Interviewer: A methionine juts from a strand of 3-dehydroquinate dehydratase from Paenibacillus, right where a nanobody is modelled to sit.

The target sequence is: MKTMISLQNKIIPVYLNESNNKKALDKLGEVLNRKLETGKTAVKNCIRSLISVEISGSEATLHAINEKDTLTISLY

The starting nanobody, numbered sequentially and not by an antibody scheme, is: EVQLVESGGGLVQAGGSLRLSCAASGRTSSIYDIGWFRQAPGKERTFVARIEWSGGSTYYADSVKGRFTISRDNAKNTVYLQMNSLKPEDTAIYYCAASLTYGGILIWSYWGQGTQVTVSS

How do they meet?

Designer: That methionine, the target's Met4, lies against the nanobody's framework and CDR3 loop. CDR3 pairs with the same strand through backbone hydrogen bonds and reaches across to a neighboring helix. All structures and outcomes here are computed predictions, with no experiment behind them. Every edit is to the binder, and each variant is compared with the best design so far.

Interviewer: What does L106Y do in CDR3?

Designer: It ranks far worse. The binder's Leu106 rests against target Ser6, and their backbones share a hydrogen bond. With tyrosine, the complex has no reliable predicted arrangement. An aromatic ring may be too bulky beside the paired strands, though that is an inference.

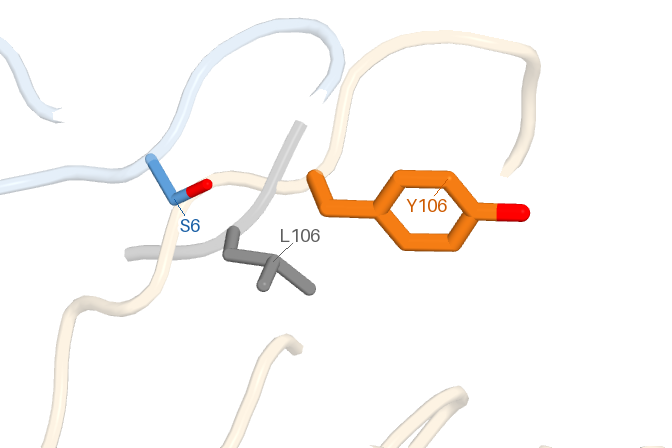
L106Y is shown beside target Ser6, with the old side chain gray, the new one orange and the target's residues blue. In every panel, a dashed line is a polar contact in that particular model; the text goes by what most predictions agree on, which may be fewer bonds.

Interviewer: And Y102W, earlier in that loop?

Designer: The calculation disfavors it. The binder's Tyr102 lies along the target helix at Asp26, Gly29 and Glu30, hydrogen bonding to Asp26. Tryptophan is larger and lacks the hydroxyl, either of which could matter, but its own contacts cannot be assigned with confidence.

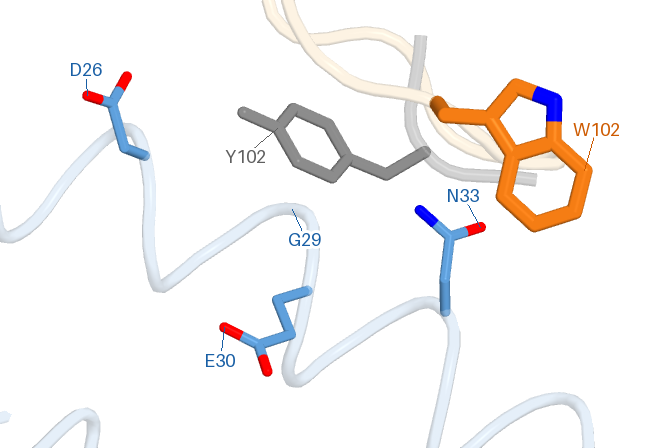
Y102W appears with target Asp26, Gly29, Glu30 and Asn33.

Interviewer: How does W108Y fare?

Designer: It comes out behind in the prediction. Trp108 in CDR3 uses its backbone to hydrogen bond with target Thr3 and Met4, covers Met4 and Ile5, and also hydrogen bonds to Ser6. The tyrosine variant's placement is uncertain. Its smaller ring perhaps cannot span that stretch of strand.

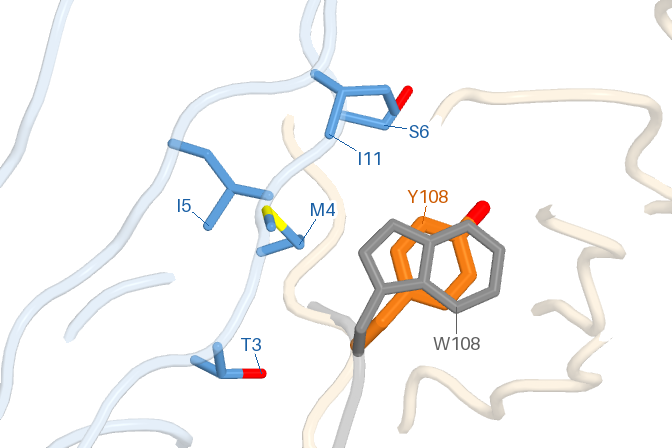
W108Y is drawn with target Thr3, Met4, Ile5, Ser6 and Ile11.

Interviewer: What about R50L/Y102H, in CDR2 and CDR3?

Designer: Together they rank far worse. The binder's Arg50 hydrogen bonds to Asn9 in a target loop, which a leucine side chain cannot do, and histidine may fall short of target Asp26. No dependable structure emerges, and I cannot divide the loss between the edits.

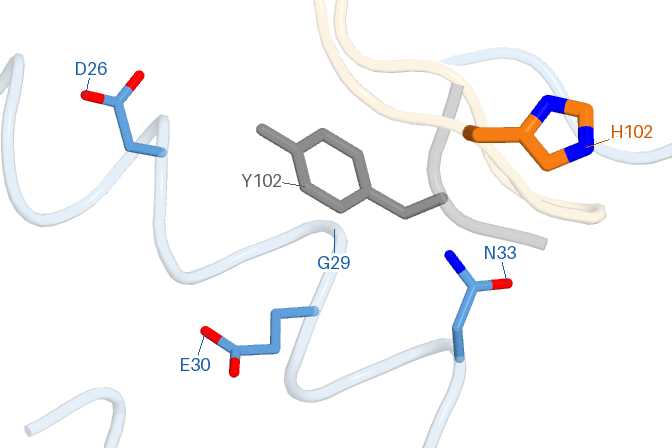
The Y102H edit is shown near target Asp26, Gly29, Glu30 and Asn33.

Interviewer: What happens with L106D?

Designer: That variant ranks worse. A short, charged side chain replaces the leucine lying against target Ser6, and the model no longer places the binder confidently. Aspartate generally suits strands poorly, so it might disturb the backbone pairing.

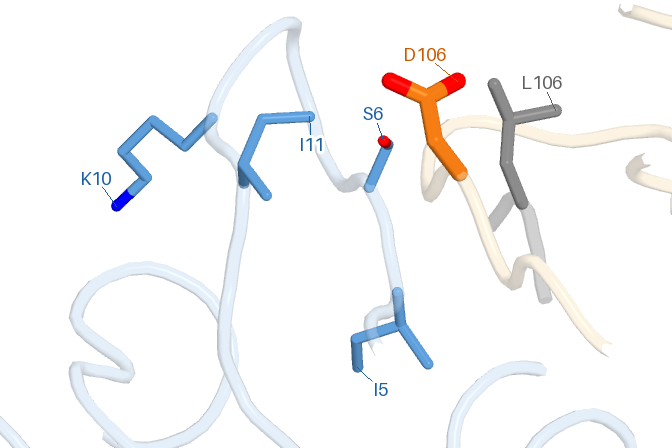
L106D, laid onto the earlier design's pose, appears with target Ile5, Ser6, Lys10 and Ile11.

Interviewer: And S109K, further along CDR3?

Designer: It ranks better. Serine only grazes target Asp26, whereas lysine forms a salt bridge with it and lies against target Lys22. A long side chain with a positive tip seems to suit this spot, supplying both reach and a complementary charge. S109K is carried forward in the best design so far.

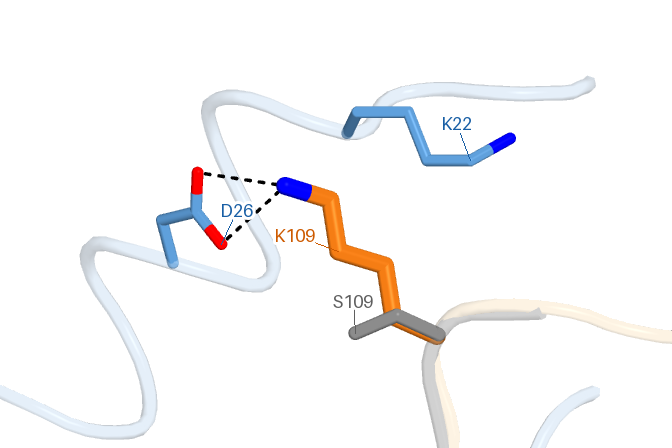
S109K is drawn beside target Lys22 and Asp26.

Interviewer: How does I107W compare with that design?

Designer: It is strongly disfavored by the calculation. The binder's Ile107 fits between the target's strand and helix, touching Ile5, Leu25 and Gly29. Tryptophan yields no trustworthy arrangement. I infer that this hydrophobic space is too small for a double ring.

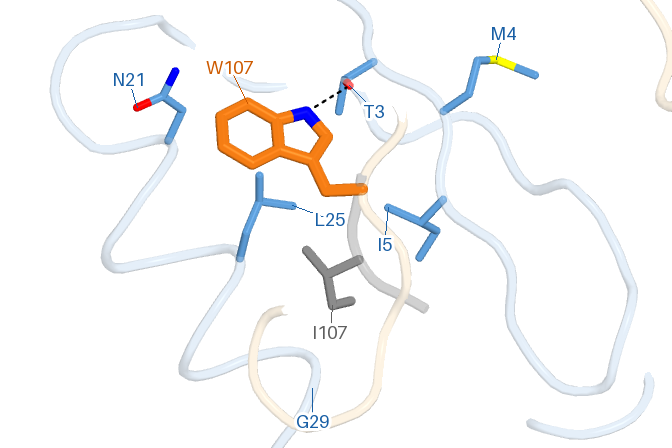
I107W appears among target Thr3, Met4, Ile5, Asn21, Leu25 and Gly29.

Interviewer: What does Y59H do in CDR2?

Designer: It ranks about the same. The binder's Tyr59 merely brushes target Asn9, and histidine makes no consistent contact, so there is apparently little to lose at this edge. Tyrosine stays.

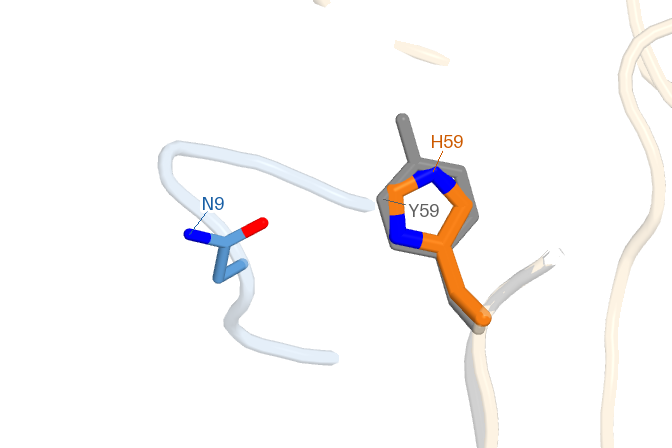
Y59H is shown with target Asn9.

Interviewer: What about L106I?

Designer: It comes out behind in the prediction. Isoleucine keeps both the backbone hydrogen bond and the packing with target Ser6, so the local contacts don't explain it. Elsewhere, binder Tyr102 loses its hold on target Asp26, Gly29 and Glu30 and gains a backbone hydrogen bond to Asn33, while binder Phe37 and Thr101 add packing. Branching nearer the backbone may shift the loop at a net cost.

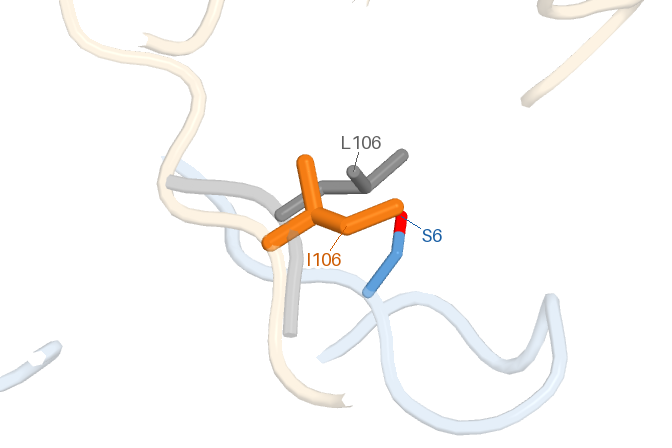
L106I is drawn next to target Ser6.

Interviewer: And G103L?

Designer: It ranks far worse. Gly103 in CDR3 has only glancing contact with target Asn33, and the leucine variant cannot be placed reliably. Lost contacts hardly account for that. The loop may need glycine's backbone freedom, or may lack room for leucine.

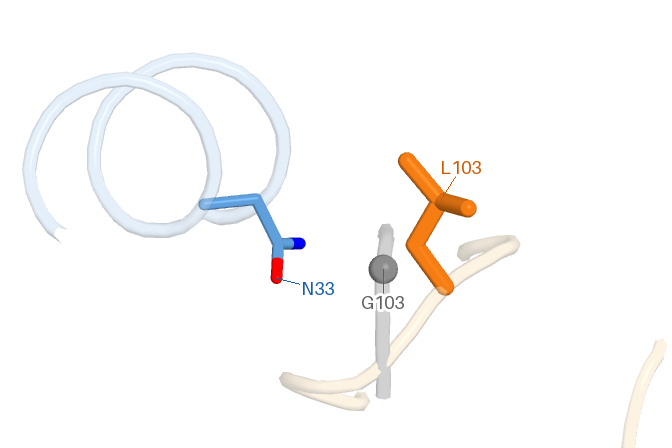
G103L appears near target Asn33.

Interviewer: How does Y102L do?

Designer: The calculation disfavors it. Leucine gives up tyrosine's hydrogen bond to target Asp26 and its packing along the helix, and just skims Asn33. Binder Ile105, Leu106 and Tyr110 also lose some packing, although Phe37, Phe47 and Thr101 gain some. Taken with the other replacements here, this suggests that tyrosine's particular pairing of ring and hydroxyl fits the helix.

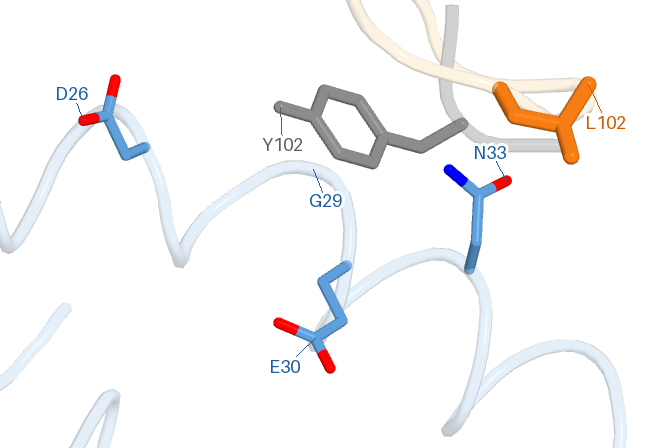
Y102L is shown alongside target Asp26, Gly29, Glu30 and Asn33.

Interviewer: What happens with W108Q?

Designer: It ranks worse. Glutamine can donate a hydrogen bond, but lacks the broad surface that tryptophan lays over target Met4 and Ile5, and its position is unresolved. Since tyrosine also falls behind, the size and shape of the indole ring probably matter.

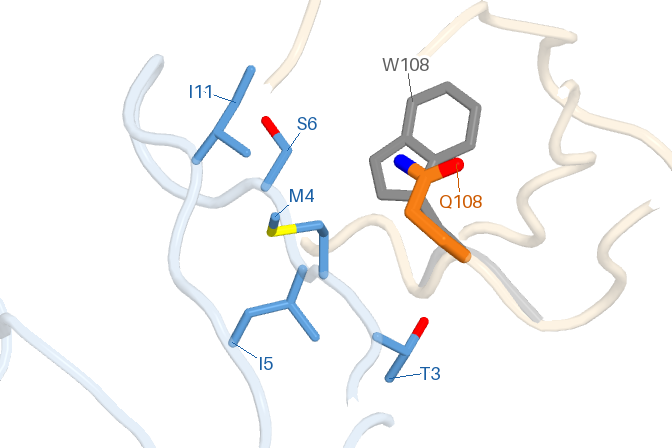
W108Q appears with target Thr3, Met4, Ile5, Ser6 and Ile11.

Interviewer: And G104A/Y110W, both in CDR3?

Designer: The pair comes out far ahead in the prediction. Binder Gly104 only brushes target Ser6, while alanine lightly touches Leu7, Gln8, Asn33 and Leu36 as well. Binder Trp110 has less contact with target Lys22 than the tyrosine it replaces. Elsewhere, binder Glu1 gains a salt bridge to Lys22, and Tyr59 settles against target Asn9. Alanine may fill a small gap or steady the loop, but this variant cannot separate the edits. Both join S109K in the best design so far.

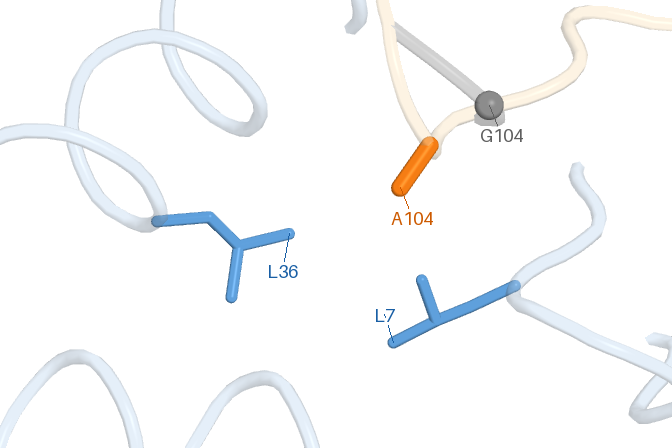
The G104A edit is drawn with target Leu7 and Leu36.

Interviewer: What does L106E do on that background?

Designer: It is favored by the calculation, and is kept. Glutamate preserves the backbone pairing and packing with target Ser6, with no new salt bridge. Binder Ala104 gains a backbone hydrogen bond to target Asn33, and binder Phe37 now meets target Ile11. Charge alone is a doubtful explanation, given aspartate's result. Like leucine, and unlike tyrosine or isoleucine, glutamate has neither a ring nor a branch next to the backbone, and it holds its charge further out than aspartate. That may help, though those variants have different backgrounds.

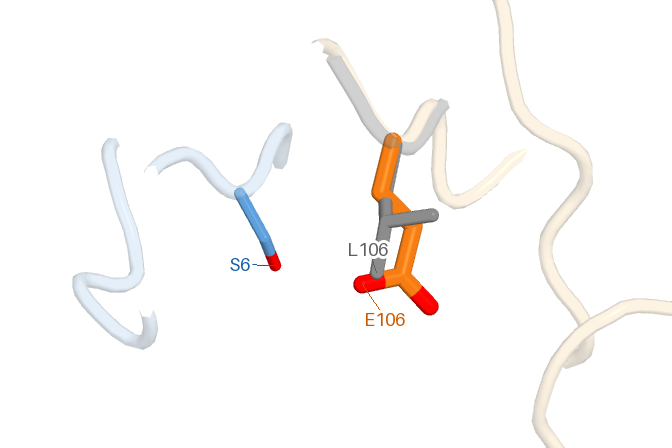
L106E is shown beside target Ser6.

Interviewer: How about K109H?

Designer: It ranks far worse. Histidine hydrogen bonds to target Asp26, but the salt bridge and the packing against Lys22 disappear. Despite some new contacts elsewhere, binder Glu44 loses its salt bridge to target Lys2, and binder Arg50 and Tyr102 lose their hydrogen bonds to Asn9 and Asp26. Histidine, like serine, is shorter than lysine and largely uncharged, which supports a role for reach and charge.

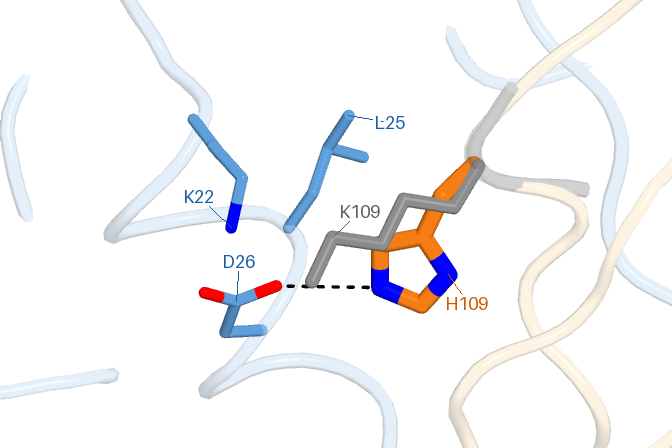
K109H appears with target Lys22, Leu25 and Asp26.

Interviewer: And A104G, with Trp110 left in place?

Designer: That comes out far behind in the prediction. Glycine loses the backbone hydrogen bond to target Asn33 and keeps only faint contact with Ser6, Leu7 and Asn33. Binder Arg50 also loses its hydrogen bond to target Asn9. This isolates alanine's methyl group as important in this design, perhaps because it restrains the backbone. Alanine stays, and what Trp110 contributes remains unknown.

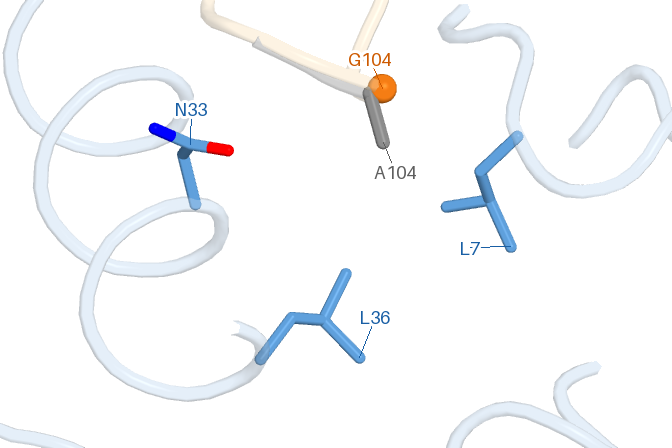
A104G is drawn with target Leu7, Asn33 and Leu36.

Interviewer: Which design is best overall?

Designer: The one carrying G104A/L106E/S109K/Y110W. It ranks far better than the start, and its interface is predicted with confidence.

Its sequence is: EVQLVESGGGLVQAGGSLRLSCAASGRTSSIYDIGWFRQAPGKERTFVARIEWSGGSTYYADSVKGRFTISRDNAKNTVYLQMNSLKPEDTAIYYCAASLTYGAIEIWKWWGQGTQVTVSS

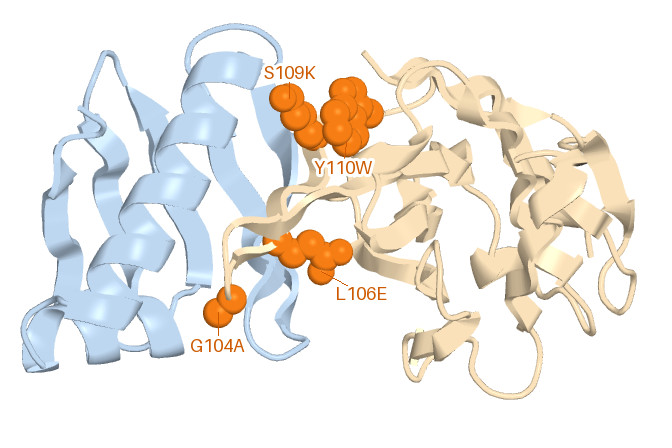
The whole final complex shows the target in pale blue and the binder in pale orange, with side chains that differ from the start as orange spheres.

Interviewer: So what does this target want from a binder?

Designer: The predictions favor a CDR3 that pairs with the target's strand while covering its helix. Along the strand, they favor tryptophan at binder position 108, over target Met4 and Ile5, and glutamate at 106, beside Ser6. Between strand and helix, binder Ile107 supplies a compact hydrophobic side chain. Ile105, never varied, does likewise against target Leu7, Leu32 and Leu36.

On the helix, target Asp26 is best served by a hydrogen-bonding tyrosine at binder position 102 and a long, positive lysine at 109. The loop does best with small residues at 103 and 104, specifically glycine and then alanine.

Outside CDR3, binder Phe37 and Phe47 cover the hydrophobic patch at target Met4 and Ile11, Glu44 pairs with target Lys2, and Arg50 hydrogen bonds to target Asn9, though no variant isolates their value. The predictions argue against added bulk at 103 or 107, tyrosine, aspartate or isoleucine at 106, smaller side chains at 108, and edits that give up the contacts with target Asp26.